A tryptophan, large and oily, sits where a helix gives way to a proline-rich loop in our target, a DUF1569 domain-containing protein from Gemmatimonadota. A three-helix minibinder of 94 residues is modelled against this stretch. All structures and effects described here come from computational prediction, not from measurement.

Target sequence: MKTLFQANARDEVLRRFGQLTPQHQARWGSMNAPRMLKHIVEAMRMAVGDLYCKPKNTPLRRTPLKQLVIYWLPFPKGVPTSRELIQAEPGEWEADLAVLRQLIDRFAARESAAEWPVHPAFGSLTAKQWGILAYRHTDHHLRQFRV

Starting binder: MSFEEAERELREQFREEARRLSREERRVNERLYRVYRRAFRRLRRIAERYARLDLETEEDREELRRILREFEEILRELEEADRNADEAMRRLRS

Folding the sequences together gives this model.
Amino acid sequence: MKTLFQANARDEVLRRFGQLTPQHQARWGSMNAPRMLKHIVEAMRMAVGDLYCKPKNTPLRRTPLKQLVIYWLPFPKGVPTSRELIQAEPGEWEADLAVLRQLIDRFAARESAAEWPVHPAFGSLTAKQWGILAYRHTDHHLRQFRV
Amino acid sequence: MSFEEAERELREQFREEARRLSREERRVNERLYRVYRRAFRRLRRIAERYARLDLETEEDREELRRILREFEEILRELEEADRNADEAMRRLRS
């Protein structure tokens, strides 16, 4: 199972973002590509502790359900993106890409960190679970834009 | 982690919560556990269907839409079950 702590997974994701342009069309949903890029930036900021997202009391906080979603299930529409992850406006395209690269590097450097943010939907996650979630969430949105 | 390990962890979580409950509260907790156990087994079947998908075809994309609708329905059922259990516990404690 791929994690964003693996160098080949990070290289893959960054290559796919390199193929993306601001004009790419989403296969589903209402995001445009600049908003998707900013959304991933904000999700990575949350993952490294730079952005606080208010916890939600959802069934996905219970241990077996969060593992099902993180490991095996598609991301449900009924777990909407936290307001904190979608409210920021896109910046300049190349600037947001540069920020994303920096955040991915910072994320990877935290593989051995003892403490991780509380996820707004899933609650407490291990480093391994954060790594899987970061890859799967990013992959989901890249597929949304055919890259 | 295996689905069997995940189901065992679900039961262990509910057992731990029950340790601090009265007899009446344990009945509420047990009913909630049964809803979650059934939901977990439904979600396991959804995960198996999802694992087979190659999203290159419209048939597979339509199946994904069905999977997502089922998953969202299950989450709504669990949220309702959580609310009903919370209300029942509150009544027992008042």

At the start, binder helix 1 lies along the target from Arg62 to that tryptophan, Trp72. Helix 2 covers target Leu68 and Leu73, and helix 3 follows the target's Pro74 to Lys77 loop and reaches its Pro59. Every mutation is in the binder. Each variant is made from, and compared with, the reference: the best design so far, initially the starting binder.

## Variant 1

With p.Gln13Asn + p.Phe14Asp + p.Leu78Met, predicted affinity is much lower. The original residues touch target Thr63, Arg62 and Pro59, respectively. The variant cannot be placed reliably, so there are no new contacts to show which mutation matters.

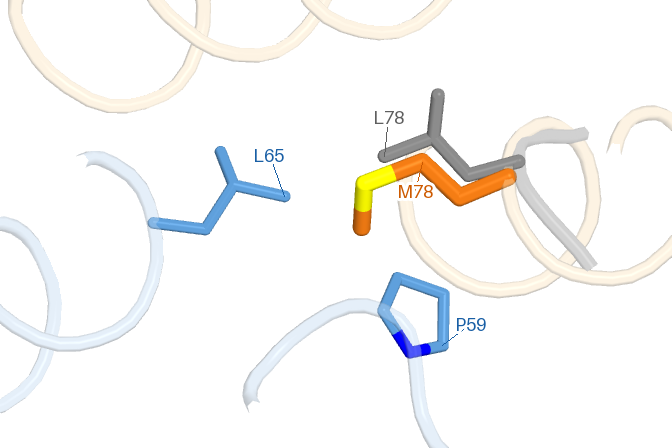
Binder p.Leu78Met, overlaid on the reference pose, with the old side chain gray, the new one orange, and target Pro59 and Leu65 blue. These views use one predicted model apiece and draw its polar contacts as dashes; the description keeps to bonds found in a majority of the models.

## Variant 2

The set p.Phe3Leu + p.Leu32Glu + p.Phe40Tyr + p.Tyr50Val is predicted to be severely damaging. In the reference, the three binder aromatics cover target Pro64, Leu68, Trp72, Leu73 and Pro74. No dependable pose emerges, but removing two rings and adding a hydroxyl to the third plausibly spoils this nonpolar fit.

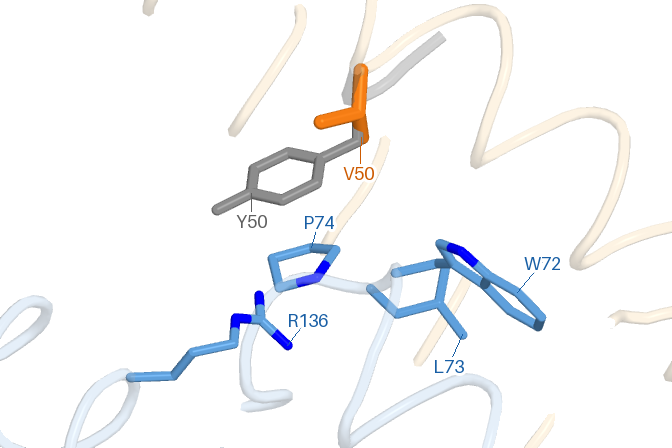
Binder p.Tyr50Val, laid onto the reference pose, with target Trp72, Leu73, Pro74 and Arg136.

## Variant 3

Predicted binding is sharply reduced by p.Leu43Lys + p.Leu75Trp. Binder Leu43 rests on target Leu68 and Leu73, and binder Leu75 on target Leu60 and Pro76. The new arrangement is uncertain. Burying lysine's charge could be costly, as could fitting tryptophan into a leucine's space.

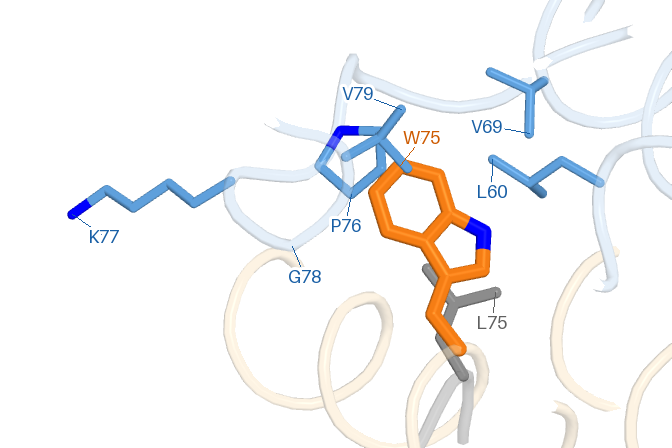
Binder p.Leu75Trp, superposed on the reference pose, with target Leu60, Val69 and Pro76 to Val79.

## Variant 4

Together, p.Gln13Glu + p.Phe14Tyr + p.Tyr36Glu are predicted to weaken binding. In the reference, binder Tyr36 hydrogen-bonds to target Arg62 and touches target Pro59 and Leu65. Glutamate might suit the arginine while covering less nonpolar surface, but without a trustworthy pose the cause stays open.

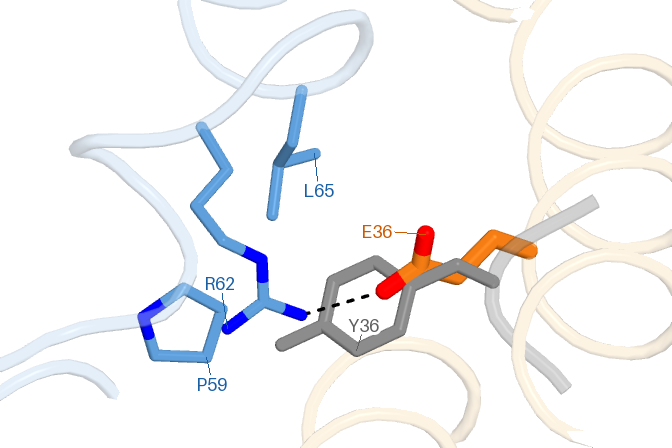
Binder p.Tyr36Glu with target Pro59, Arg62 and Leu65.

## Variant 5

For p.Met1Gln + p.Arg61Asn + p.Leu75Arg + p.Asp82Asn, predicted affinity is far lower. Removing binder Arg61 should ease repulsion from target Arg27, but binder position 75 acquires a charge where leucine meets target Leu60 and Pro76. That cost may dominate, although the modelled complex is too uncertain to tell.

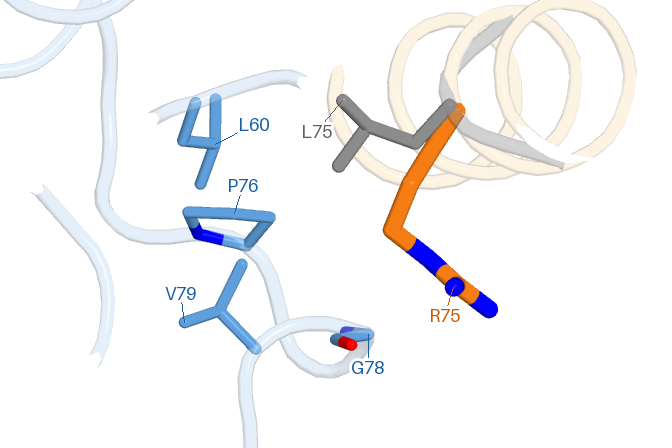
Binder p.Leu75Arg, placed on the reference pose, with target Leu60, Pro76, Gly78 and Val79.

## Variant 6

The combination p.Ser2Thr + p.Arg65Glu + p.Leu68Asp is predicted to strengthen binding, and it becomes the reference. Binder residue 68 moves from target Pro74 to Lys77, while binder residues 2 and 65 make little contact before or after. A more negative helix 3 may suit that lysine. Elsewhere, binder Met1 gains a backbone hydrogen bond to target Trp72, and binder Glu17 loses its salt bridge to target Arg62.

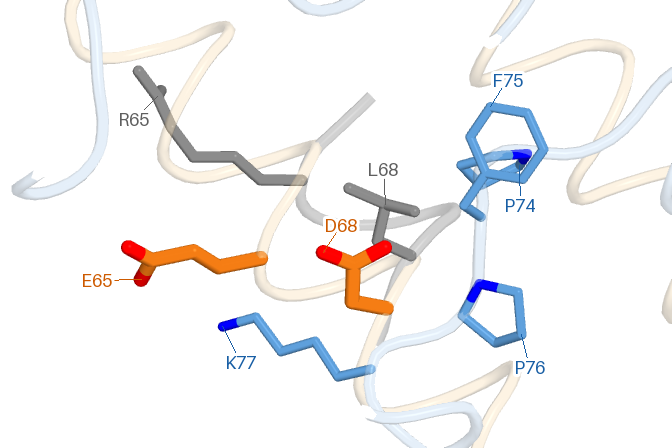
Binder p.Leu68Asp + p.Arg65Glu with target Pro74, Phe75, Pro76 and Lys77.

## Variant 7

Predicted binding is reduced with p.Leu53Ile + p.Leu55Lys + p.Glu72Lys + p.Leu78Ala. Binder Lys55 keeps the backbone hydrogen bond to target Arg27, but gives up leucine's contact with target Trp28 and sits near target Arg143. Binder Lys72 touches more of the loop around target Lys77 than glutamate does. Both lysines approach positive residues, so repulsion may outweigh the extra contact.

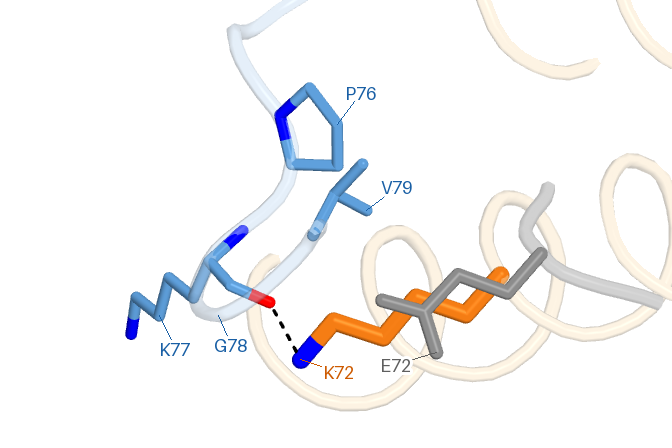
Binder p.Glu72Lys with target Pro76, Lys77, Gly78 and Val79.

## Variant 8

The pair p.Thr2Trp + p.Phe3Leu is predicted to weaken binding greatly. Binder Thr2 only grazes target Leu68 and Trp72, whereas binder Phe3 lies against both. As in variant 2, replacing this phenylalanine accompanies the loss of a reliable pose. The ring probably matters, though neither variant isolates it.

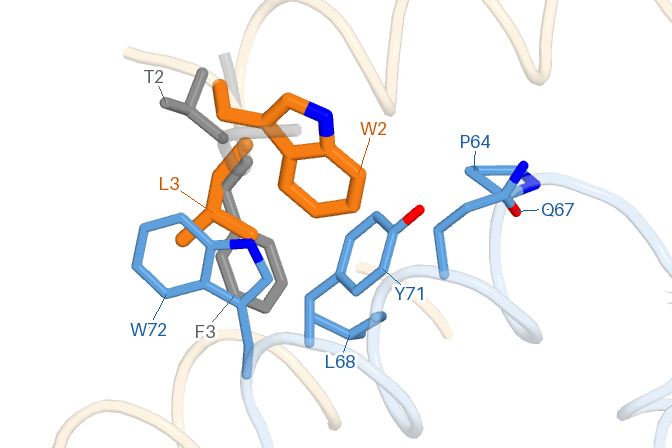
Binder p.Thr2Trp + p.Phe3Leu with target Pro64, Gln67, Leu68, Tyr71 and Trp72.

## Variant 9

Predicted affinity is much lower after p.Leu10Glu + p.Phe40Trp + p.Glu56Asp + p.Asp82Gln. Binder Glu10 brings a charge against target Pro64, and binder Trp40, although larger than phenylalanine, loses contact with target Leu65. Shortening binder Glu56 removes its salt bridge to target Arg27. Any of these could contribute.

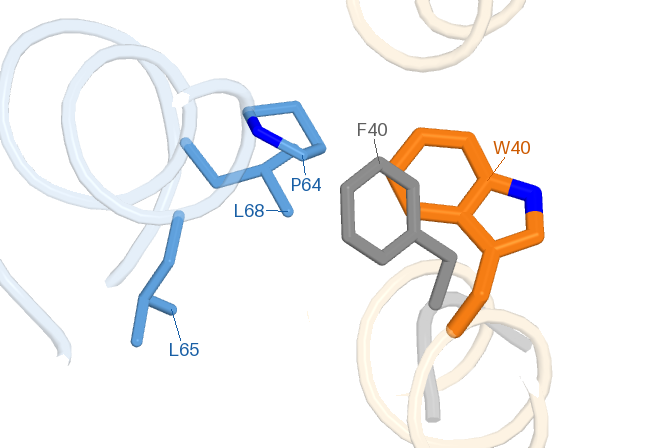
Binder p.Phe40Trp with target Pro64, Leu65 and Leu68.

## Variant 10

With p.Arg61Ile + p.Asp68Gln, predicted binding is improved, and both mutations pass into the reference. Binder Ile61 trades arginine's hydrogen bond to the backbone of target Arg27 for close contact with that residue, and still touches target Trp28. Binder Gln68 stays against target Lys77 and adds a hydrogen bond to the backbone of target Phe75. Glutamine reaches farther than aspartate and can donate hydrogen bonds, which may help, as may removing a positive charge beside the target's arginine.

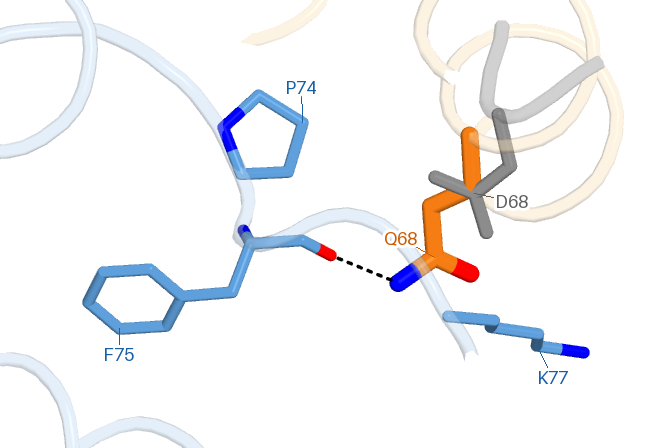
Binder p.Asp68Gln with target Pro74, Phe75 and Lys77.

## Variant 11

Combining p.Tyr36Glu + p.Ile46Leu + p.Leu75Met is predicted to be highly damaging. Binder residue 36 loses contact with target Arg62, and binder residue 46 now only brushes target Leu73. Binder Met75 keeps leucine's partners, target Leu60 and Pro76. Looser helix 2 contacts, along with losses near the binder's N-terminus, may explain the drop.

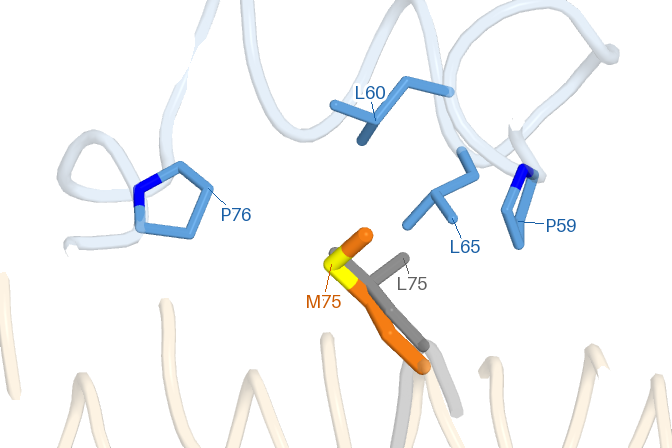
Binder p.Leu75Met with target Pro59, Leu60, Leu65 and Pro76.

## Variant 12

For p.Leu10Phe + p.Ala47Ile + p.Ile67Glu, predicted affinity is lower. Binder residue 10 remains on target Pro64, and binder Ile47 engages target Leu68, Trp72 and Leu73 more fully than alanine does. Binder Glu67, however, largely loses isoleucine's contact with target Pro74. A carboxylate is probably a poor cover for that nonpolar ring.

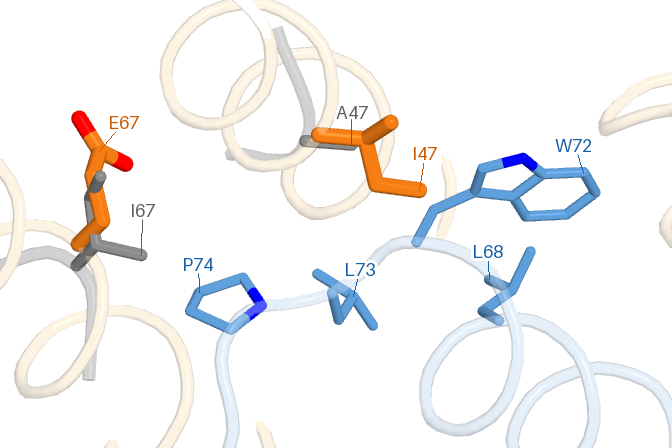
Binder p.Ala47Ile + p.Ile67Glu with target Leu68, Trp72, Leu73 and Pro74.

## Variant 13

The mutations p.Glu65Asp + p.Gln68Met + p.Glu72Gln are predicted to weaken binding. Binder Asp65 gains a salt bridge to target Lys77, but binder Gln72 leaves target Pro76. Binder Met68 reaches target His140 while forfeiting the hydrogen bond to the backbone of target Phe75. Read alongside variant 10, this suggests that the bond is useful.

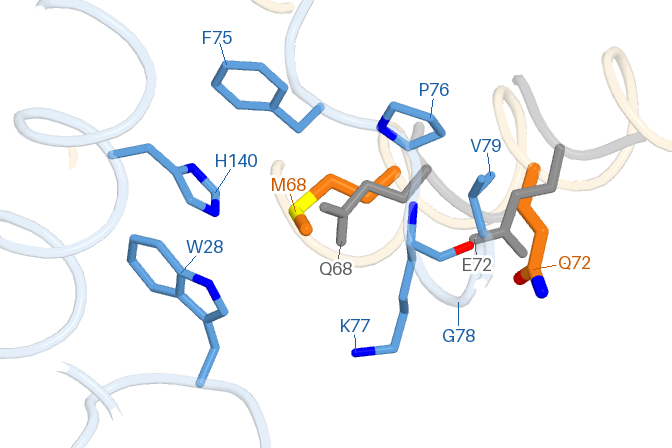
Binder p.Gln68Met + p.Glu72Gln with target Trp28, Phe75 to Val79, and His140.

## Variant 14

Predicted affinity is higher with p.Ala6Val + p.Tyr36Glu + p.Leu64Tyr + p.Phe71Leu, which becomes the reference. Binder Val6 adds target Gln67 and Trp72 to alanine's partners, target Pro64 and Leu68, plausibly filling spare room. Binder Glu36 forms a salt bridge with target Arg62. Binder Tyr64 stays on target Trp28 and Pro74, while binder Leu71 keeps target Leu73 and exchanges target Val69 and Pro76 for Pro74.

Notice that p.Tyr36Glu also appears in variants 4 and 11. Either its effect depends on its surroundings, or its companions decide the outcome.

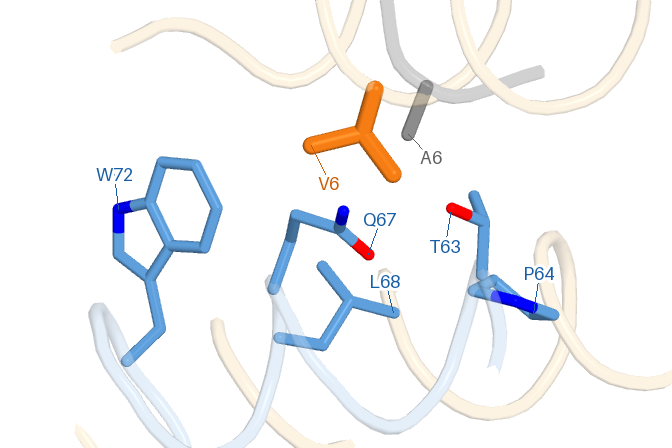
Binder p.Ala6Val with target Thr63, Pro64, Gln67, Leu68 and Trp72.

## Variant 15

The pair p.Gln13Glu + p.Leu75Met is predicted to be tolerated, and the reference stays. Binder residue 13 still hydrogen-bonds to target Thr63, and binder Met75 keeps nonpolar contact with target Leu65 and Val79. The salt bridges from binder Glu17 and Glu36 to target Arg62 disappear, which suggests they are dispensable here.

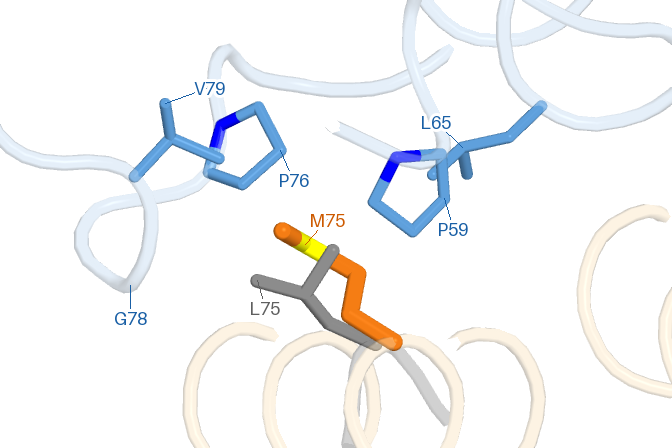
Binder p.Leu75Met with target Pro59, Leu65, Pro76, Gly78 and Val79.

## Variant 16

After p.Val6Ser + p.Glu9Arg + p.Leu55Ala + p.Leu71Val, predicted binding is greatly reduced. In the reference, binder Val6, Leu55 and Leu71 touch target Trp72, Trp28 and Leu73, respectively, and binder Glu9 hydrogen-bonds to target Gln67. The variant finds no convincing placement, perhaps because three nonpolar side chains shrink at once.

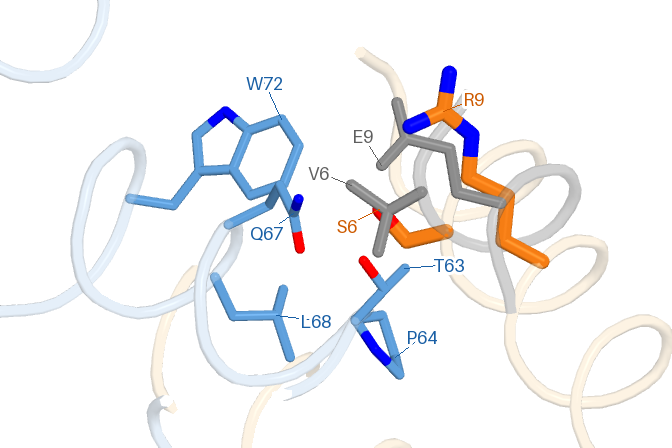
Binder p.Val6Ser + p.Glu9Arg with target Thr63, Pro64, Gln67, Leu68 and Trp72.

## Variant 17

With p.Gln13Asp + p.Glu56Tyr, predicted binding is essentially unchanged, and neither mutation is kept. Binder Asp13 loses glutamine's hydrogen bond to target Thr63, and binder Glu17 and Glu36 again lose their salt bridges. Binder Tyr56 settles against target Arg146, which glutamate hardly reaches, and may compensate.

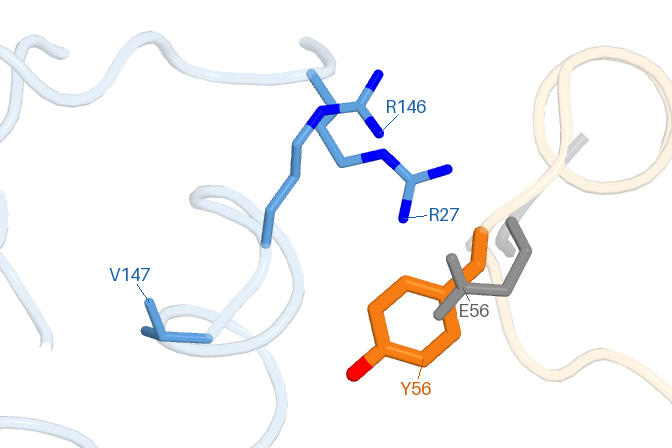
Binder p.Glu56Tyr with target Arg27, Arg146 and Val147.

## Variant 18

The set p.Gln13Met + p.Tyr64His + p.Asp82Glu leaves predicted affinity about the same and is not adopted. Binder Met13 lies against target Arg62 and Thr63 without a hydrogen bond, and binder His64 keeps target Pro74 but loses target Trp28. The salt bridge from binder residue 82 shifts from target Arg62 to target Arg61. These positions appear to allow some latitude.

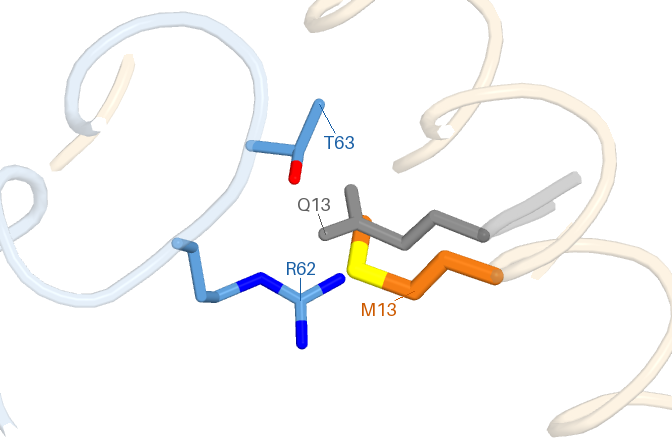
Binder p.Gln13Met with target Arg62 and Thr63.

## The resulting design

Variant 14 is the best overall, with much higher predicted affinity than the start. It builds on variants 6 and 10, and carries p.Ser2Thr + p.Ala6Val + p.Tyr36Glu + p.Arg61Ile + p.Leu64Tyr + p.Arg65Glu + p.Leu68Gln + p.Phe71Leu.

Final binder: MTFEEVERELREQFREEARRLSREERRVNERLYRVERRAFRRLRRIAERYARLDLETEEDIEEYERIQRELEEILRELEEADRNADEAMRRLRS

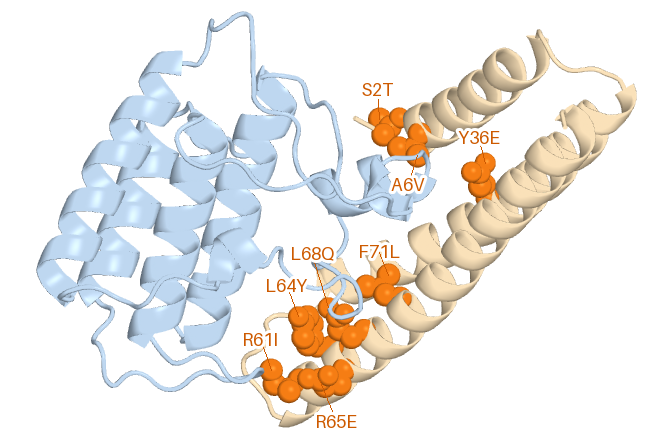
The whole final complex, with the target pale blue, the binder pale orange, and side chains that differ from the start as orange spheres.

## What this target wants

Every variant changes several residues, so preferences at single positions are inferences. The predictions favor a broad nonpolar face. Binder Phe3, Val6, Phe40 and Leu43 cover the target's helix from Pro64 to Trp72, and binder Ile46, Tyr50, Ile67 and Leu71 cover target Leu73 and Pro74. Binder Leu55 and Ile61 meet target Trp28, while binder position 75 suits leucine or, in the final setting, methionine.

Around that face, the predictions favor glutamine at binder position 68, bonding to the target's loop backbone, and acidic side chains near target Lys77. Binder position 13 accepts varied side chains in the final design, and individual salt bridges to target Arg62 seem optional. The predictions argue against shrinking the aromatics at binder positions 3 and 50, putting charges at binder positions 10, 43, 67 or 75, and bringing positive side chains near target Arg27, Lys77 or Arg143.